# Substitutions in a minibinder against PqqD

The target is coenzyme PQQ synthesis protein D (PqqD) from an unclassified Thermococcus.

Target sequence: MEWIYSKKPKVVEGIIAIEEEGKMKLFNPTTGKKHVLNTTGKYIFQLCDGEKTVEDIWKLVVRDFNCSNIKKVKEDVCRFLYLLAKRGYIEFKE

Starting binder sequence: GPESPLRPFPIYTVEASEAFREEVRKYIHNLTPEQIEVLRRWLNGDLSDEEAFAEFVRVARAQ

Every structure and every effect on binding below is a computational prediction about the interface, not a measurement.

Step 1. With E15I, predicted binding is about unchanged from the starting binder, which remains the working design. Binder E15, in a loop, forms a salt bridge with target K33, whereas isoleucine only grazes target G32. Elsewhere, binder F9 settles against target F80. Either the salt bridge is worth little or the new packing offsets its loss.

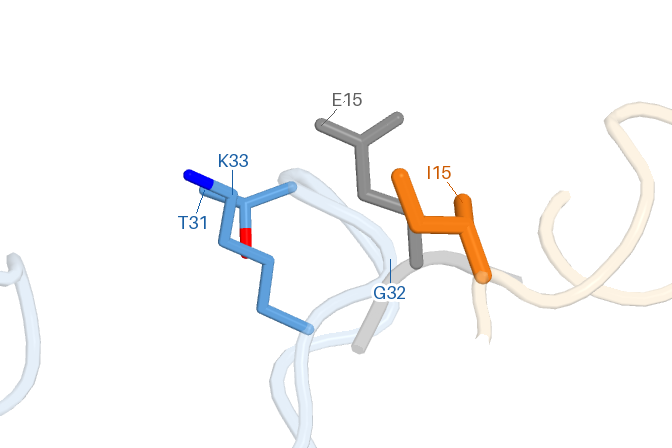
E15I near target T31, G32 and K33, with the old side chain in gray, the new one in orange and target residues in blue. Dashes in these pictures mark polar contacts in a single prediction; the discussion ignores those that don't recur across predictions.

Step 2. In silico, R40E should lower affinity for the target. R40, on the binder's second helix, lies against target I18 and forms a salt bridge with target E20. The variant cannot be placed reliably on the target, plausibly because glutamate turns an attractive charge pair into a repulsive one. Arginine stays.

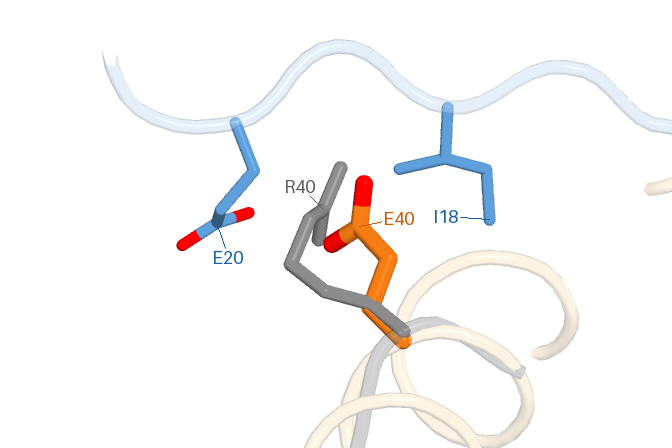
R40E beside target I18 and E20, with the designs superimposed.

Step 3. Under R25G, the interface is predicted to weaken. R25, on the binder's first helix, rests on target P29 and hydrogen bonds to its backbone. With glycine, no dependable binding arrangement emerges. Glycine has no side chain to make those contacts and also tends to destabilize helices, so either effect could be responsible. The substitution is dropped.

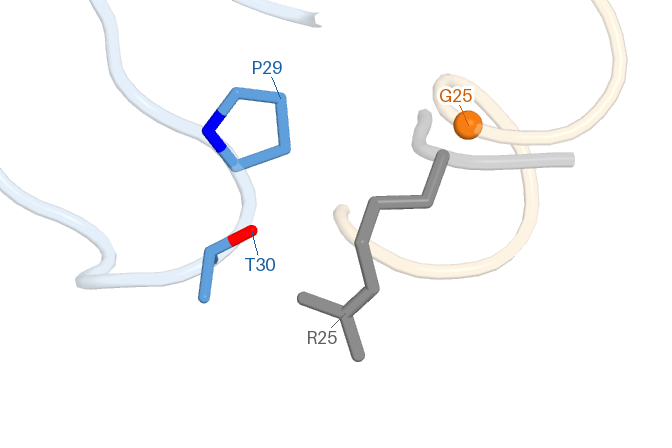
R25G beside target P29 and T30.

Step 4. F9R improves predicted binding and enters the working design. The phenylalanine, in a binder loop, only brushes target V36, N38 and L83, and the arginine finds no consistent partner, so the contacts do not explain the gain. One possibility is that a poorly buried position is better served by a polar side chain.

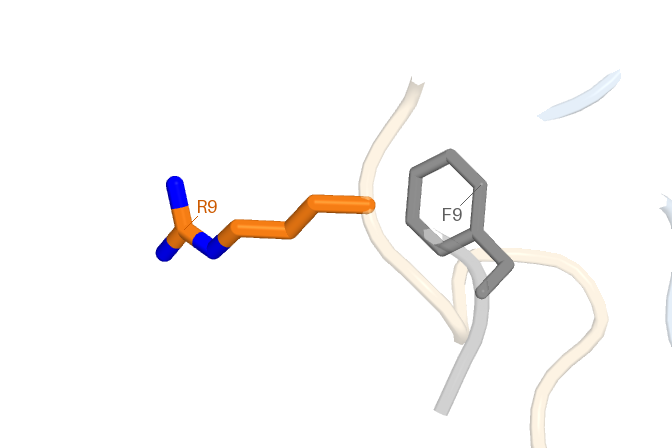
F9R with the designs superimposed and no target residue near enough to draw.

Step 5. R21Q is expected to lower affinity and is set aside. On the binder's first helix, R21 lies against target P29 and G32 and hydrogen bonds to the backbone of target P29 and T30. Glutamine keeps the packing but bonds to the G32 backbone instead. Arginine's longer reach and multiple hydrogen bond donors probably suit this target loop better.

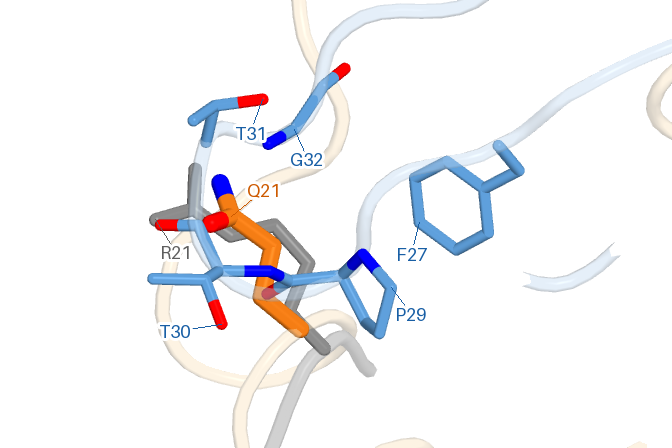
R21Q among target F27, P29, T30, T31 and G32.

Step 6. With P10T, the modelled interface becomes weaker, so proline stays. In the binder loop, P10 sits against target H35, while threonine merely skims target K34, H35 and V36. Added packing between binder R40 and target E20 does not compensate. The proline ring may supply both a snug contact and a useful restraint on the backbone.

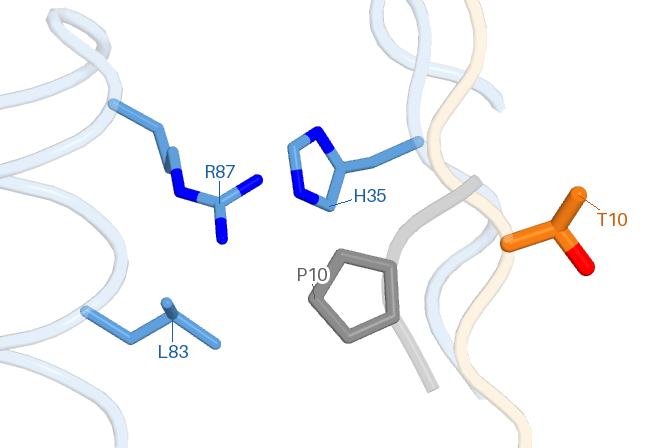
P10T with target H35, L83 and R87.

Step 7. For R40K, predicted binding falls far below that of the working design, which is retained. Binder R40 touches target I18, pairs with target E20 and hydrogen bonds to the backbone of target E19. The lysine variant has no reliable placement despite keeping the charge. This suggests that the site needs arginine's broad, flat guanidinium group, which can engage several partners at once.

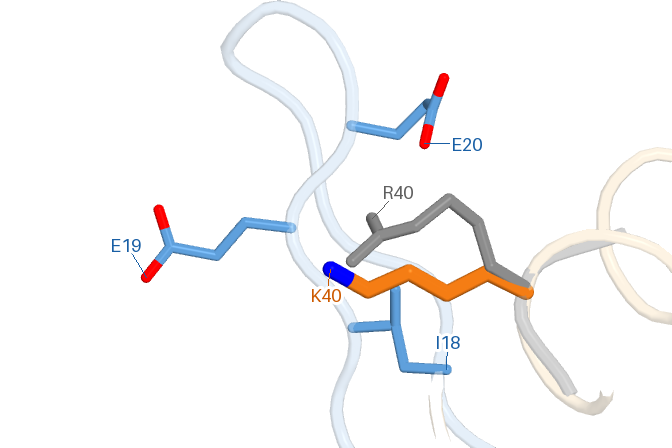
R40K beside target I18, E19 and E20, with the designs superimposed.

Step 8. By computation, E3Y+R21Y+H29N+N44Q should lower affinity sharply, and the set is discarded. All four original binder residues make hydrogen bonds: E3 through its backbone to target T40, R21 to the backbone of target P29 and T30, H29 to target E13, and N44 to target K25. The variant's position on the target is uncertain, and the loss cannot be assigned to any one substitution.

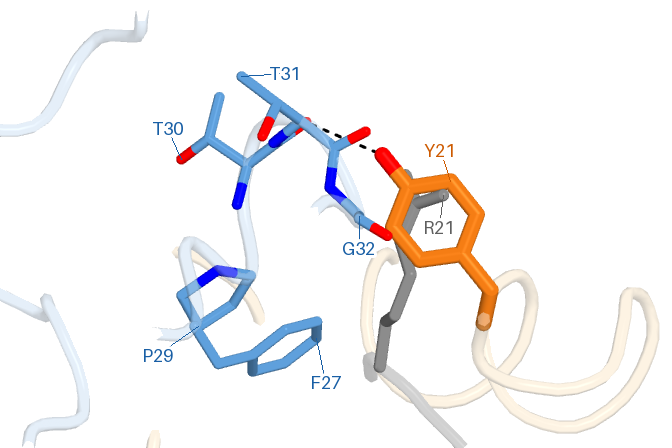
R21Y among target F27, P29, T30, T31 and G32.

Step 9. Under T13G, the interface is predicted to become much stronger, and the substitution is carried forward. Binder T13 hardly reaches target K34, and glycine makes no lasting contact. The changes lie earlier in the loop: binder L6 gains packing with target T40 and I44, and binder P8 with target H35. Meanwhile, binder P2, E3 and S4 lose contacts with target F65, T40 and N38, respectively. Glycine's backbone freedom may let the loop seat itself more favorably.

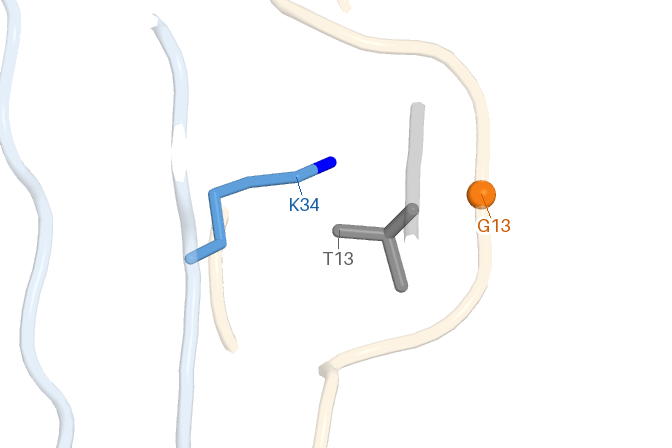
T13G near target K34, with the designs superimposed.

Step 10. E15P leaves predicted binding about the same and is not adopted. Binder E15 now only grazes target K34, and proline has no regular partner. A backbone hydrogen bond from binder V14 to target K34 disappears at no evident cost. Together with step 1, this suggests that the side chain at position 15 matters little.

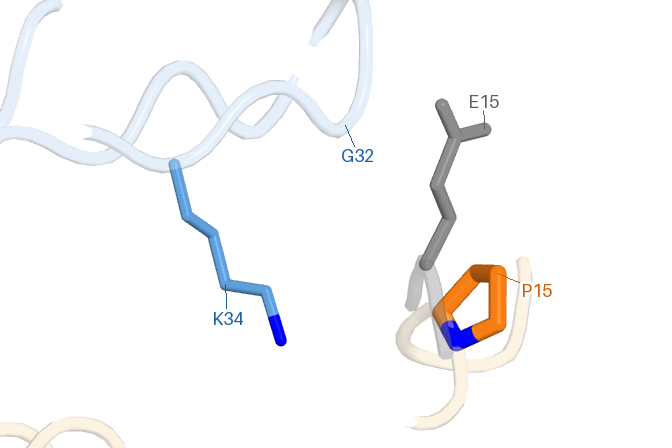
E15P near target G32 and K34.

Step 11. In silico, L6M should not appreciably alter affinity, so leucine stays. From the binder loop, L6 nestles among T40, I44, D76 and F80 on the target's helices, whereas methionine lies against target N38. Binder R7 gains packing with target L83 but approaches the like-charged target R79, and binder P8 meets target L37. The gains and losses appear to cancel.

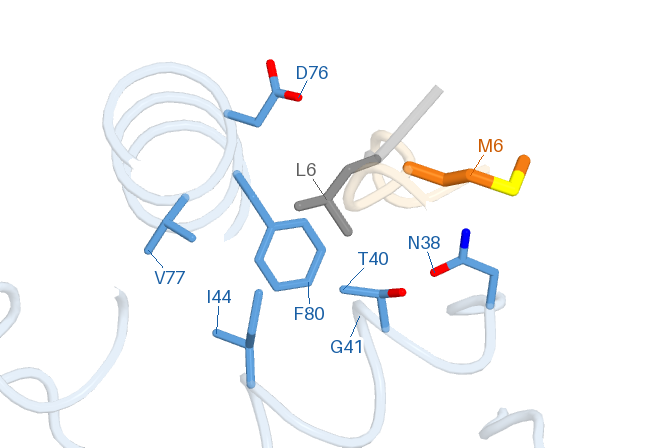
L6M with target N38, T40, I44, D76 and F80.

Step 12. With S4R, the computed interface becomes neither stronger nor weaker, and the working design is unchanged. Binder S4 has no persistent contact, while arginine reaches from the loop to touch target K72 and form a salt bridge with target D76. Binder E3 also gains hydrogen bonds to target T39 and T40. Polar contacts near a flexible chain end may repay little more than the cost of ordering it and displacing water.

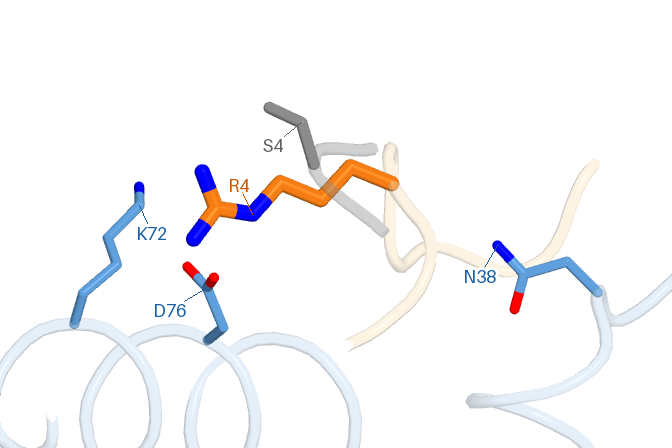
S4R with target N38, K72 and D76.

Step 13. R7M+L31S+L39A+L43R greatly weakens predicted binding and is rejected. Binder R7 has only glancing contacts, but binder L31 and L39 both cover target I16, and binder L43 lies against target K25, F27 and K34. The variant has no trustworthy bound arrangement. Stripping three leucines from this face of the target's strands is a likely cause, though their separate effects are unresolved.

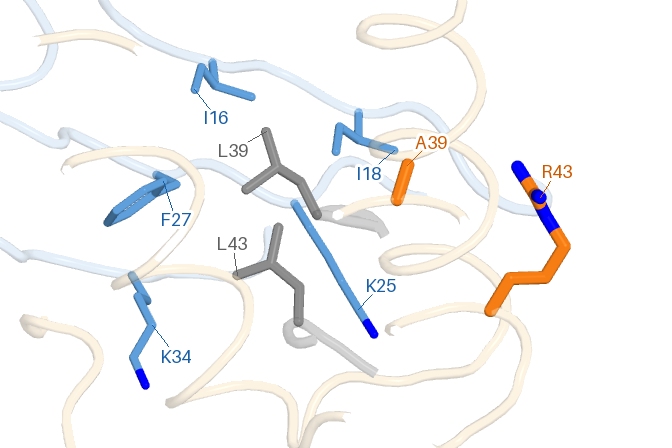
L43R and L39A with target I16, I18, K25, F27 and K34, with the designs superimposed.

Step 14. L39D is expected to lower affinity severely, so leucine is kept. L39, on the binder's second helix, makes a hydrophobic contact with target I16, and the aspartate variant cannot be positioned with confidence. Burying a carboxylate against a nonpolar side chain is costly, which probably explains the result, although the binder's own fold could suffer too.

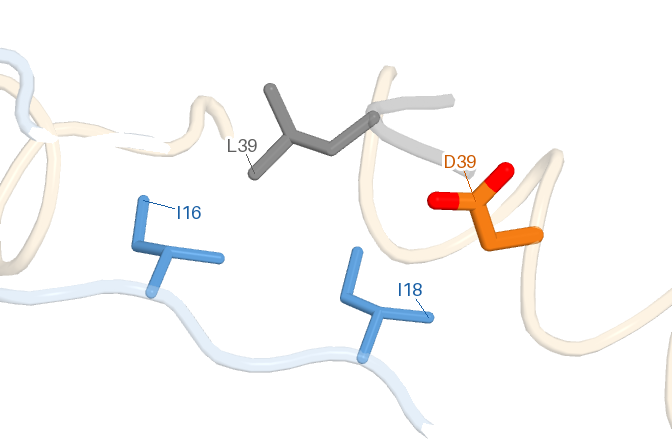
L39D beside target I16 and I18, with the designs superimposed.

Step 15. Under I11T+E15D+L31S+L43D, the interface is predicted to become far weaker, and none of the four is kept. Binder I11 fits against target K25, K34 and H35 and bonds backbone to backbone with K34. Binder L31 and L43 provide the packing described in step 13, while binder E15 is peripheral. No convincing complex emerges, consistent with a collective need for hydrophobic side chains along the target's strands.

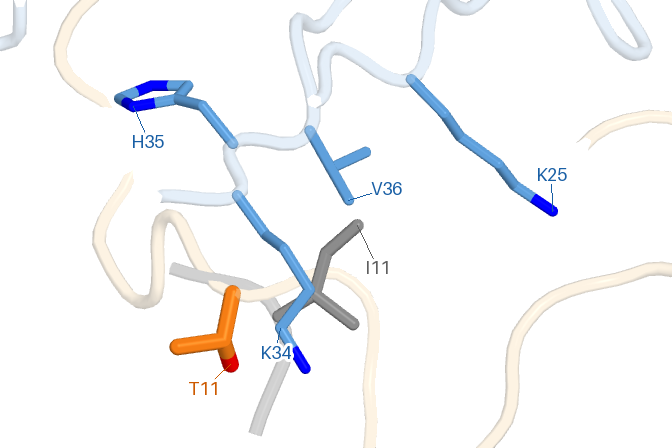
I11T among target K25, K34, H35 and V36.

Step 16. For R21F, predicted binding is much weaker than for the working design, so arginine remains. Phenylalanine contacts target F27 and G32 but gives up arginine's packing with target P29 and its hydrogen bond to the target T30 backbone. Farther away, binder L6 loses target I44 and F80, and binder P8 loses target H35. As with glutamine, packing seems unable to replace arginine's particular hold on this loop.

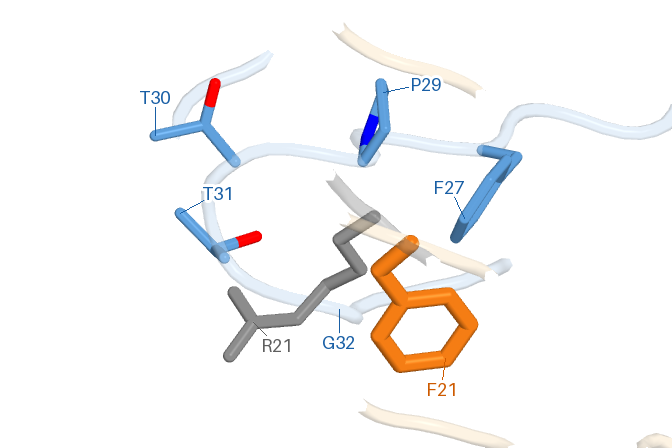
R21F among target F27, P29, T30, T31 and G32.

Step 17. By computation, R9N should lower affinity markedly, and it is dropped. Binder R9 now shares a backbone hydrogen bond with target V36, whereas asparagine holds no stable contact. Binder L6 loses target T40 and I44, binder P8 loses target F80, and the contacts shed in step 9 return. Asparagine could in principle make the same backbone bond, so the side chain probably acts through the loop's conformation.

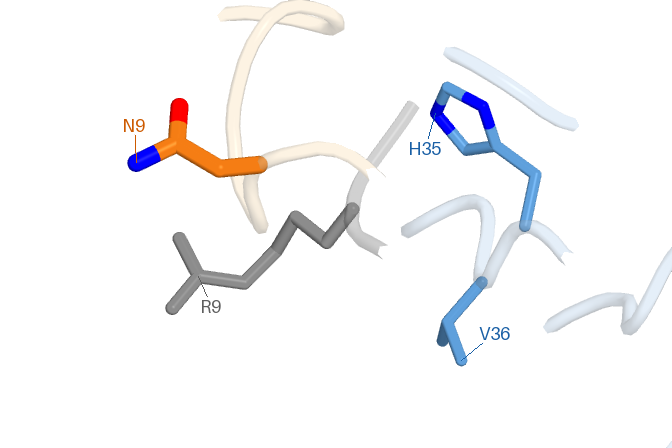
R9N beside target H35 and V36.

Step 18. With I11L+Y12G+I28V+W42F, the modelled interface becomes stronger, and all four join the working design. Binder L11 keeps isoleucine's contacts and adds target V36. Binder G12 makes a backbone hydrogen bond to target K34, where tyrosine has no steady partner, and binder V28 preserves the packing with target G14 and I16. On the second helix, W42 lies against target F27 and K34, but F42 only brushes K34, and binder L39 now reaches F27. No single substitution can be given the credit.

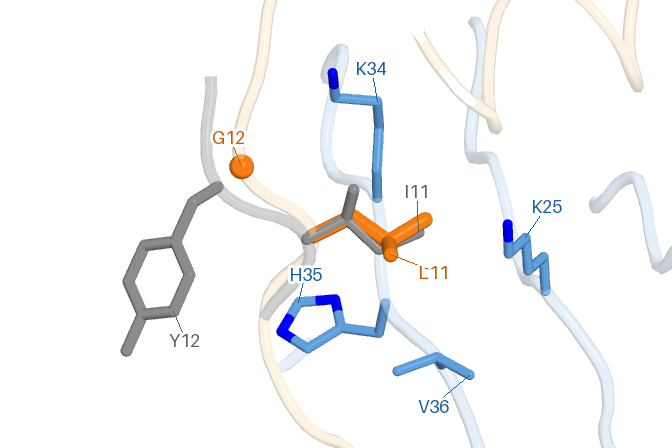
I11L and Y12G with target K25, K34, H35 and V36.

Step 19. R7W+L11D+F42M+L43M leaves predicted binding far weaker and is not carried forward. Binder D11 loses leucine's packing and backbone bond, and only grazes target R87. Binder L6 also leaves target T40, I44 and D76. Both methionines contact target F27, and binder W7 gains a backbone hydrogen bond to target N38. The charge at position 11 is a reasonable suspect, but it is not tested alone.

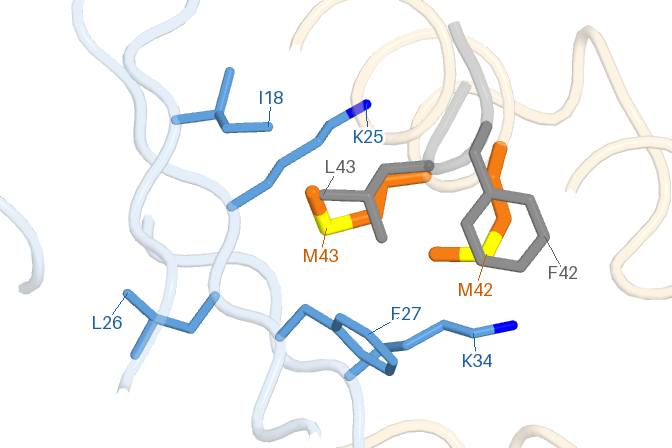
L43M and F42M with target I18, K25, L26, F27 and K34.

The best design overall comes from step 18 and carries F9R+I11L+Y12G+T13G+I28V+W42F. It is predicted to bind far better than the starting binder, with a confidently modelled interface.

Final binder sequence: GPESPLRPRPLGGVEASEAFREEVRKYVHNLTPEQIEVLRRFLNGDLSDEEAFAEFVRVARAQ

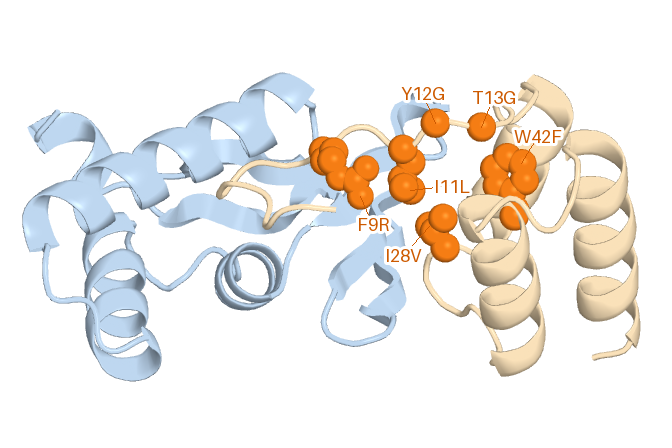
The whole final complex, with the target in pale blue, the binder in pale orange and side chains that differ from the start as orange spheres.

The predictions favor a binder that covers the target's strands with hydrophobic side chains. Binder V28, L31 and L39 gather around target I16, binder L39 and L43 meet target F27, and binder L11 lies against target K25 and K34 to V36. On the target's helices, binder L6 and P8 supply nonpolar packing around F80, with methionine tolerated at position 6.

Around this packing, they favor arginine at binder positions 21 and 25, bonding to the target backbone at P29 and T30, and at position 40, pairing with target E20. The long binder loop fares best with arginine at 9, proline at 10 and glycine at 13, which appear to help it lie along target K34 to V36 and form backbone hydrogen bonds.

The predictions argue against aspartate at binder position 39 and, on the evidence of combined substitutions only, against polar or charged residues at 11, 31 and 43. They also argue against replacing the anchoring arginines, even with lysine at 40. Varying position 15 or adding a salt bridge from position 4 offers no computed advantage.